Scientist: The target is ATP synthase subunit delta from Anaeromicrobium: MAELVAKTYAQALYDVGLEGKCIDKFLGELNFIKKSFDENEDLFRLYKTPKINKEEKKVITDNIFKGNVSEEIVSFIKILLDKRRINKFYDIVKAYEKMANEYYGIVDGIVDSAIELNEDTIKRLEEKLSSVTNKKVKLKNNVDPSIMGGIRVRVGDKVFDDTIKNRLDNLAEELAQIIV

The starting design is a 72-residue minibinder: SNSDESPHPEIFVFLDPSEEKVKRVRELLRSKRLDSTAKVTRYSSGSLLPVQVRASAKEQRELAREIKAILQ

Backbone model:
Amino acid sequence: MAELVAKTYAQALYDVGLEGKCIDKFLGELNFIKKSFDENEDLFRLYKTPKINKEEKKVITDNIFKGNVSEEIVSFIKILLDKRRINKFYDIVKAYEKMANEYYGIVDGIVDSAIELNEDTIKRLEEKLSSVTNKKVKLKNNVDPSIMGGIRVRVGDKVFDDTIKNRLDNLAEELAQIIV
Amino acid sequence: SNSDESPHPEIFVFLDPSEEKVKRVRELLRSKRLDSTAKVTRYSSGSLLPVQVRASAKEQRELAREIKAILQ
């Protein structure tokens, strides 16, 4: 339910960004506002409190963000205030970022490993996965000592689990070619 | 190599500052010649001072410390 609401608002903003060829600009501006809330907890609490009416919050929005972000982003924040959805702002940014990444063909992934992988190994995995997926894969290494051996890669909705010895041998051969 | 030196915008927000402290913050910003604004915003149950500054990450950290000292 909450995730669907956030996607609806993100989709509306994304469609405006697509039409205006400013998907990436809007993403940067959303991240600027997100950073402002992260660094000023009292500000975000002020946006969420019912004790301040939404018209006052709109004036505050103008005073803080007008001139630092596009008018479309200011208007978008005001729509969230009108619809009492400012509490979904972080989820909306996350959904918008996912849509922007899909537009540019970027797919995020996580590689779980028992020990930290070096940057060269990560880049080789990214290249291999990018070739298989026909997308630009960006991996983050998550160190999980409970993994008994090998690695597990999660890219989008797909999971590649190579913790079984036989499948690990294939991946190990590919990694050994990188190390030579 | 230049991310800390590249200017970027930041916003510092301070609740219910006295007029004296607002004046001192504005004087600080003027003395540093930064691309900045500091305008009191009032609402029914209080006020806030949003300080908007475009500066390097190093300048932003120094500024935050100096403004906090004034507003304490």
């Amino acid at each position: 339910m909450a995730e669907l609401v956030a996607k609806t608002y993100a989709q509306a903003l994304y469609d405006v960004g697509l039409e205006g060829k400013c998907i990436d600009k809007f993403l940067g501006e959303l991240n600027f506002i997100k950073k402002s809330f992260d660094e000023n907890e009292d500000l975000f609490r002020l946006y969420k409190t019912p004790k301040i009416n939404k018209e006052e919050k709109k004036v505050i929005t103008d005073n803080i963000f007008k001139g630092n972000v596009s008018e479309e982003i200011v208007s978008f924040i005001k729509i969230l205030l009108d619809k009492r959805r400012i509490n979904k702002f972080y989820d909306i940014v996350k959904a918008y970022e996912k849509m922007a990444n899909e537009y540019y063909g970027i797919v995020d992934g996580i590689v779980d490993s028992a020990i930290e992988l070096n940057e060269d190994t990560i880049k080789r995995l990214e290249e291999k996965l990018s070739s298989v997926t026909n997308k630009k894969v960006k991996l983050k290494n998550n160190v999980d000592p409970s993994i008994m051996g090998g690695i597990r890669v999660r890219v989008g909705d797909k999971v590649f689990d190579d913790t079984i010895k036989n499948r690990l041998d294939n991946l190990a051969e590919e990694l050994a070619q990188i190390i030579v | 190599s230049n991310s800390d030196e590249s200017p970027h915008p930041e916003i510092f927000v301070f609740l219910d500052p006295s007029e004296e402290k607002v004046k001192r913050v504005r004087e600080l910003l003027r003395s540093k010649r930064l691309d900045s604004t500091a305008k009191v915003t009032r609402y029914s149950s209080g006020s806030l001072l949003p300080v908007q500054v475009r500066a390097s990450a190093k300048e932003q950290r120094e500024l935050a410390r100096e403004i906090k000292a004034i507003l304490q």

How does it sit?

Colleague: All structures and outcomes here are computed, with nothing measured in an assay. The binder lays three strands against a mostly helical surface. On the first, Ile11 packs against target Phe32, Ile64 and Phe65, while the backbones of Ile11 and Val13 hydrogen-bond to target Asn40. On the second, Tyr43 meets target Leu46, Ile52, Glu56 and Ile60. On the third, Gln52 hydrogen-bonds around target Asn63, Ile64 and Asn68.

Scientist: True or false: the first trial's mutation, p.Val13His, strengthens predicted binding.

Colleague: False; it gets weaker. Valine packs against target Asn40 and Leu43, and a larger, polar ring may fit poorly there. The variant has no reliable pose to confirm that.

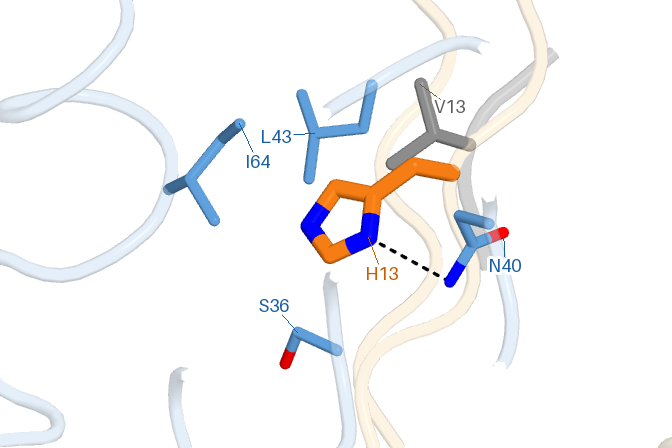
The mutation p.Val13His near target Asn40 and Leu43, with the old side chain gray, the new one orange and target residues blue. Each close-up shows one of several predicted models, with close polar atoms joined by dashes; the discussion ignores those that don't recur across predictions.

Scientist: Does p.Leu15Thr/p.Tyr43Phe/p.Leu48Phe/p.Gln52Arg render the binder less effective?

Colleague: No; it is predicted to be about equally effective, so the start remains the running best. Thr15 adds a hydrogen bond to target Asp42 and Phe48 reaches target Ile64, but Phe43 loses target Leu46 and Ile60. Arg52 trades some of glutamine's hydrogen bonds for one to the target's Lys66 backbone. Gains and losses may cancel.

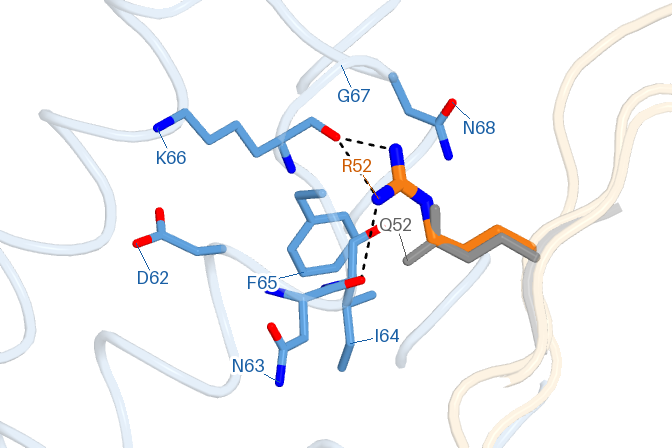
The mutation p.Gln52Arg beside target residues Asp62 through Asn68.

Scientist: Is p.Phe12Ile/p.Val13Thr/p.Ser44Arg/p.Leu48His harmful or helpful to the complex?

Colleague: Very harmful, by prediction, leaving no dependable pose. Val13 and Leu48, which contact target Leu43 and Ile60 respectively, turn polar, and Ser44's bonding to target Glu56 may be disturbed. No single culprit emerges.

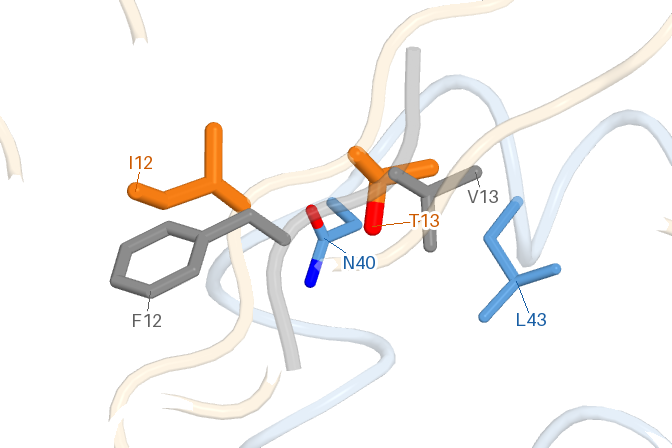
The mutations p.Val13Thr/p.Phe12Ile, laid onto the earlier pose, near target Asn40 and Leu43.

Scientist: If the binder carried p.Pro9Phe/p.Glu10Arg/p.Phe12Tyr/p.Tyr43Phe, would binding get stronger?

Colleague: No, it is expected to weaken, and the pose is uncertain. Pro9 normally rests on target Phe32, and Glu10 forms a salt bridge with target Lys35. Arginine might repel that lysine, though the other mutations could matter too.

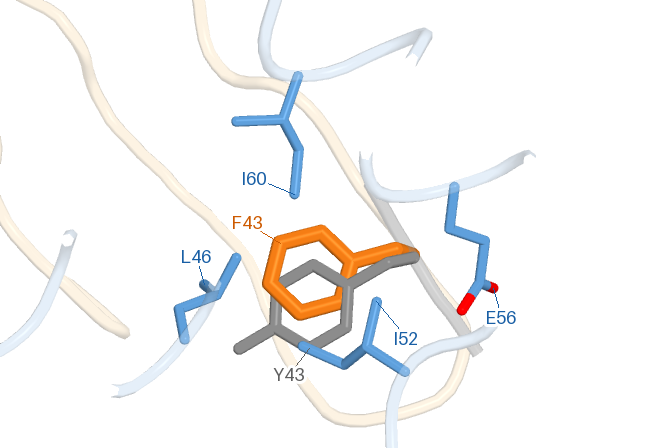
The mutation p.Tyr43Phe among target Leu46, Ile52, Glu56 and Ile60.

Scientist: Does p.Ile11Thr/p.Val13His/p.Leu15His/p.Tyr43Trp improve binding?

Colleague: No, predicted binding is far worse, with no trustworthy placement. His13 is already unfavorable alone, and Thr11 probably covers the hydrophobic patch around target Phe32 less well than isoleucine.

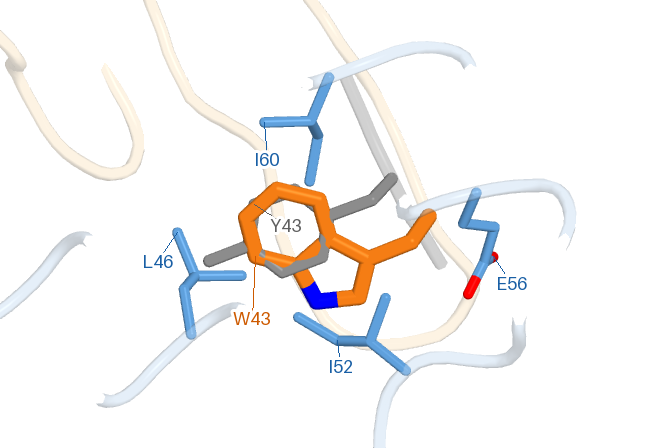
The mutation p.Tyr43Trp among target Leu46, Ile52, Glu56 and Ile60.

Scientist: True or false: p.Lys39Gln/p.Pro50Asn strengthens binding.

Colleague: True; predicted binding improves greatly, and this becomes the running best. On the second strand, Lys39 has no steady partner, whereas Gln39 packs against target Asn63. On the third, Asn50 keeps proline's contact with target Ile64 and adds a hydrogen bond to the target's Asn63 backbone. Removing proline may also suit the strand. The pair shares the credit.

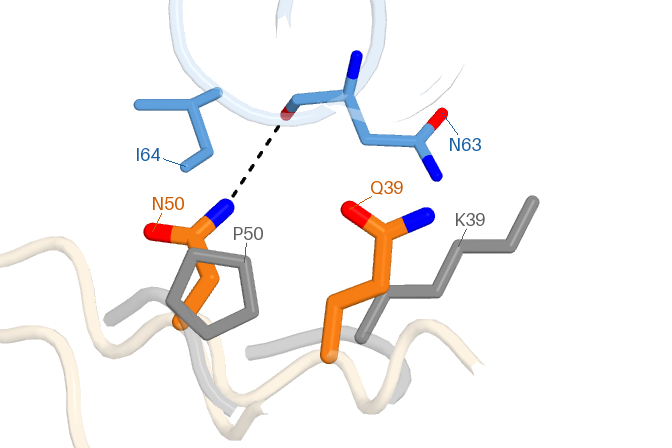
The mutations p.Pro50Asn/p.Lys39Gln beside target Asn63 and Ile64.

Scientist: Does p.Ser45Arg make the binder less effective?

Colleague: No, more effective in the prediction, and it is carried forward. The loop serine only grazes target Lys51 and Ile52, while arginine packs along Lys51 despite their like charges. Elsewhere, binder His8 gains target Phe32 and Asn68, and Pro9 gains Asn68, though Tyr43 and Leu48 lose target Ile60. The benefit may therefore be partly indirect.

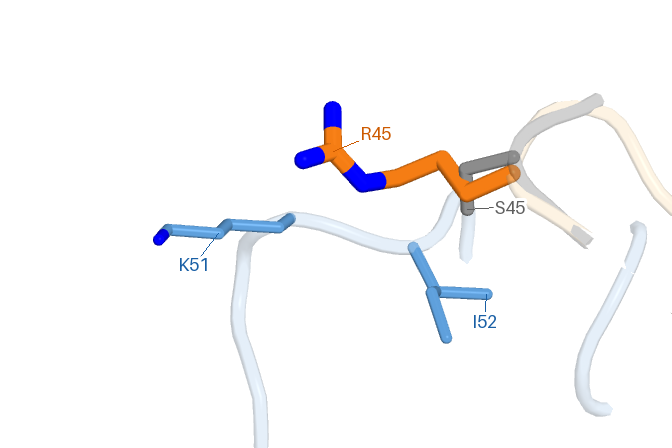
The mutation p.Ser45Arg near target Lys51 and Ile52.

Scientist: Is p.Leu15His/p.Tyr43Gln/p.Ser44Arg/p.Gln52Ser harmful or helpful?

Colleague: Strongly harmful in the model. The binder adopts a different pose, with Gln43 at target Ile64 and Ser52 at target Glu56. Losing Tyr43's broad packing and Ser44's hydrogen bonds plausibly unmoors it.

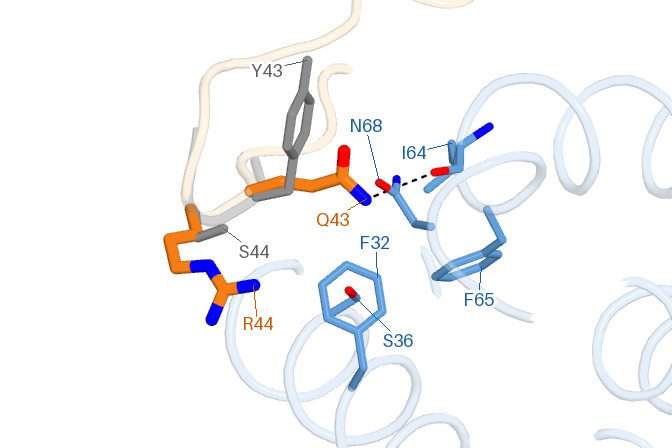
The mutations p.Tyr43Gln/p.Ser44Arg, with the old binder laid onto the new pose, near target Phe32, Ile64 and Phe65.

Scientist: With p.Pro9Gly/p.Gln39Tyr/p.Arg45Tyr/p.Gln52Asn, would binding get stronger?

Colleague: No, it would weaken sharply, the predictions say. Both tyrosines keep their positions' partners, but Gly9 hardly reaches target Phe32, the shorter Asn52 misses target Asn68, and binder His8 disengages. That end of the interface seems to loosen.

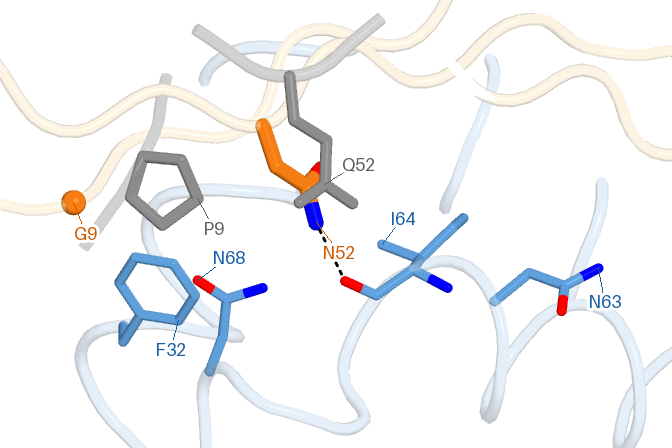
The mutations p.Gln52Asn/p.Pro9Gly near target Phe32, Ile64 and Asn68.

Scientist: Does p.Glu10Asn/p.Gln39Phe/p.Ser44Gly/p.Arg45Leu improve binding?

Colleague: No, computed binding is much worse. The salt bridge to target Lys35 becomes a hydrogen bond, Phe39 only brushes target Asn63, Gly44 keeps just its backbone bond to target Glu56, and Leu45 leaves target Lys51. These losses probably add up, despite some new packing elsewhere.

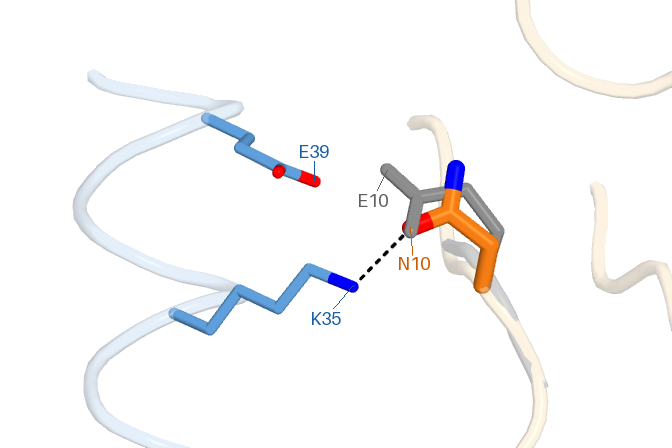
The mutation p.Glu10Asn near target Lys35 and Glu39.

Scientist: True or false: p.Phe12Tyr/p.Ser44Gly/p.Asn50Lys/p.Gln52Tyr strengthens binding.

Colleague: False; predicted binding falls steeply, and no convincing pose remains. The amides of Asn50 and Gln52 bond to the target's backbone at Asn63 and Ile64, and larger replacements may not fit there. Gly44 also lacks serine's hydroxyl.

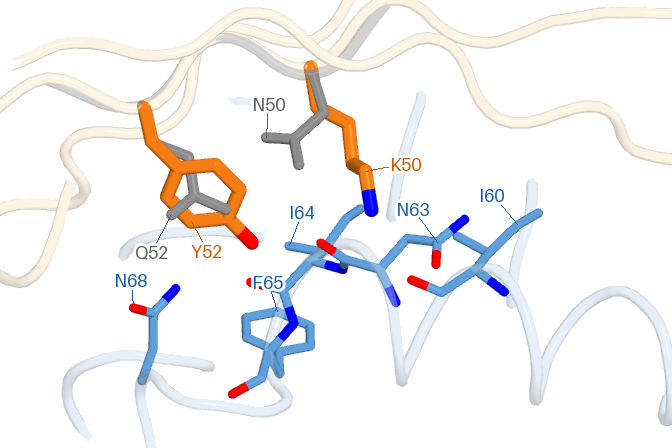
The mutations p.Asn50Lys/p.Gln52Tyr, laid onto the earlier pose, near target Asn63, Ile64 and Asn68.

Scientist: Does p.Leu29Ile/p.Ser36Ala/p.Thr41Ile/p.Ala64Arg render the binder less effective?

Colleague: No, it is modelled as more effective and becomes the running best. Ile41 exchanges threonine's hydrogen bond to target Asn63 for packing that extends to target Ile64. Binder Gln39 now bonds to that asparagine, while Asn50 loses its bond. Arg64, on the second helix, reaches the target's Glu39 backbone. Binder positions 29 and 36 make no steady contact, making Ile41 and Arg64 likelier contributors, though neither is isolated.

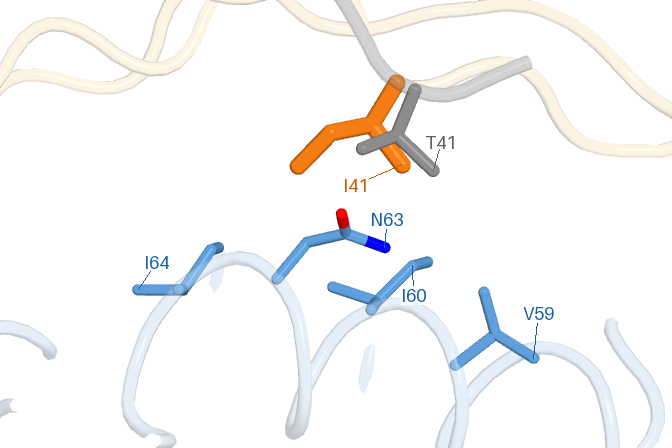
The mutation p.Thr41Ile beside target Ile60, Asn63 and Ile64.

Scientist: Is p.His8Thr/p.Glu10Ala harmful or helpful?

Colleague: Neither; roughly neutral by prediction, and not kept. Thr8 loses target Phe32 and Asn68, and Ala10 gives up the salt bridge to target Lys35, so those contacts appear dispensable. Removing glutamate may also ease repulsion from target Glu39.

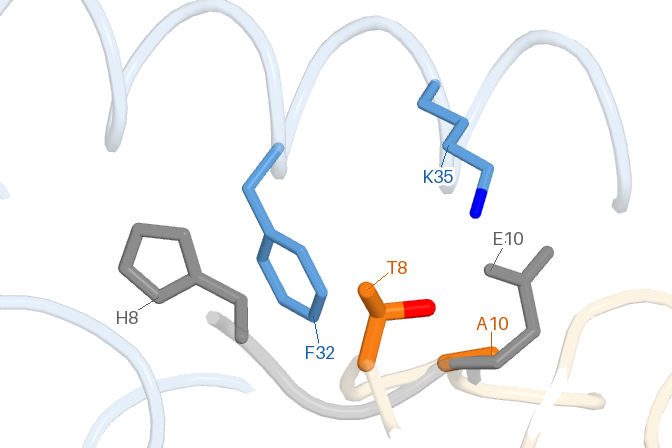
The mutations p.His8Thr/p.Glu10Ala, with the old binder laid onto the new pose, near target Phe32 and Lys35.

Scientist: If the binder carried p.His8Tyr/p.Arg45Asp, would binding get stronger?

Colleague: No, it is expected to stay about the same, so the running best stands. Tyr8 spreads across target Gly28, Glu29 and Phe32, while Asp45 loses target Lys51 despite the opposite charge. The effects may offset each other.

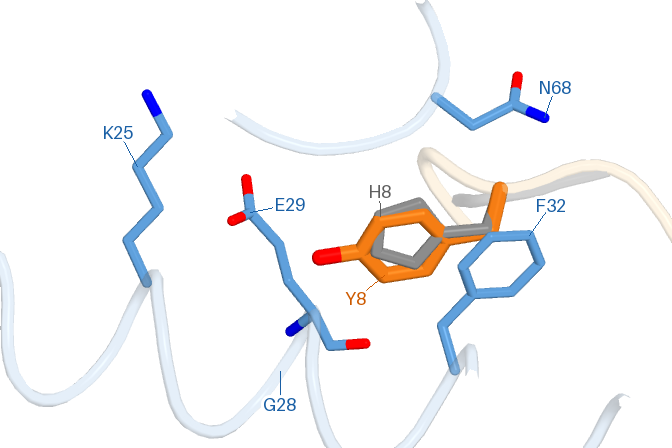
The mutation p.His8Tyr near target Gly28, Glu29 and Phe32.

Scientist: Does p.Pro9Leu/p.Gln39Lys/p.Asn50His/p.Arg64Ala improve binding?

Colleague: No, it makes predicted binding far worse. Leu9 and His50 keep their positions' contacts, but Lys39 largely lets go of target Asn63, and Ala64 loses target Glu39. Binder His8 and Ile11 also slip off target Phe32. Undoing parts of earlier gains plausibly contributes.

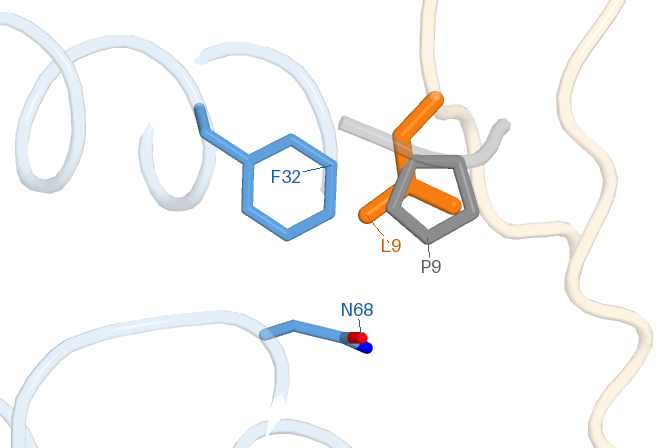
The mutation p.Pro9Leu near target Phe32 and Asn68.

Scientist: True or false: p.Asp4Glu/p.Ile11Met/p.Phe12His/p.Leu15Arg strengthens binding.

Colleague: False; computed binding gets much weaker. Met11 keeps isoleucine's partners and adds target Ser36, Arg15 still meets target Asp42, and binder positions 4 and 12 contribute little contact. Binder His8 and Pro9 lose contacts, but similar losses are tolerated with Thr8, so the drop is largely unexplained.

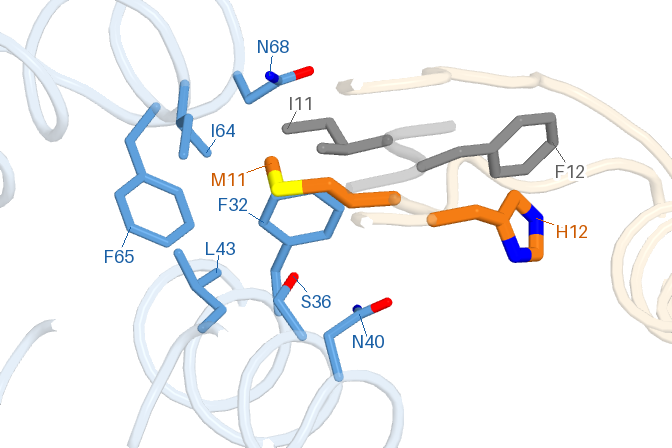
The mutations p.Ile11Met/p.Phe12His near target Phe32, Asn40, Ile64 and Phe65.

Scientist: Which design comes out best overall?

Colleague: The one carrying p.Leu29Ile/p.Ser36Ala/p.Lys39Gln/p.Thr41Ile/p.Ser45Arg/p.Pro50Asn/p.Ala64Arg, predicted to bind far better than the start, with a confidently modelled interface: SNSDESPHPEIFVFLDPSEEKVKRVRELIRSKRLDATAQVIRYSRGSLLNVQVRASAKEQRELRREIKAILQ

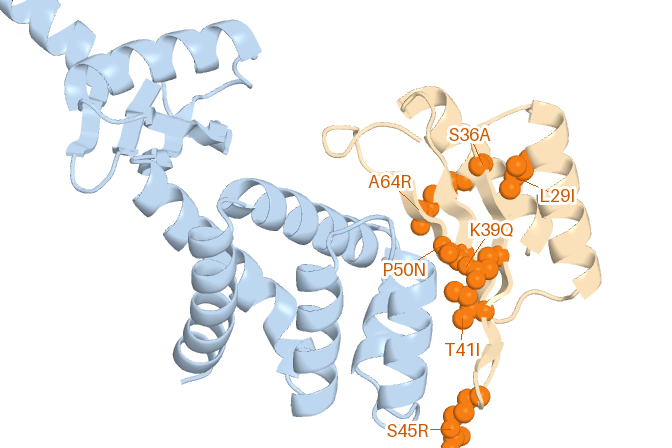
The whole final complex, with the target pale blue, the binder pale orange and side chains that differ from the start as orange spheres.

Scientist: What does this target want from a binder?

Colleague: The predictions favor branched hydrophobic side chains on the strands: Ile11 against target Phe32, Ile64 and Phe65, Val13 against target Leu43, and Ile41 against target Ile64. They favor an aromatic at binder position 43, near target Ile52, and Ser44 bonding to target Glu56. Around target Asn63, Ile64 and Asn68, they favor the binder's neutral amides Gln39, Asn50 and Gln52. Arg45 helps in the model and Arg64 may, while binder positions 8 and 10 tolerate some change.

The clearest thing to avoid is histidine at binder position 13. Making the other hydrophobic anchors polar, replacing Pro9 or Ser44, or swapping out Gln39 or Asn50 also accompanies weaker predicted binding, though only in combinations where the blame is shared.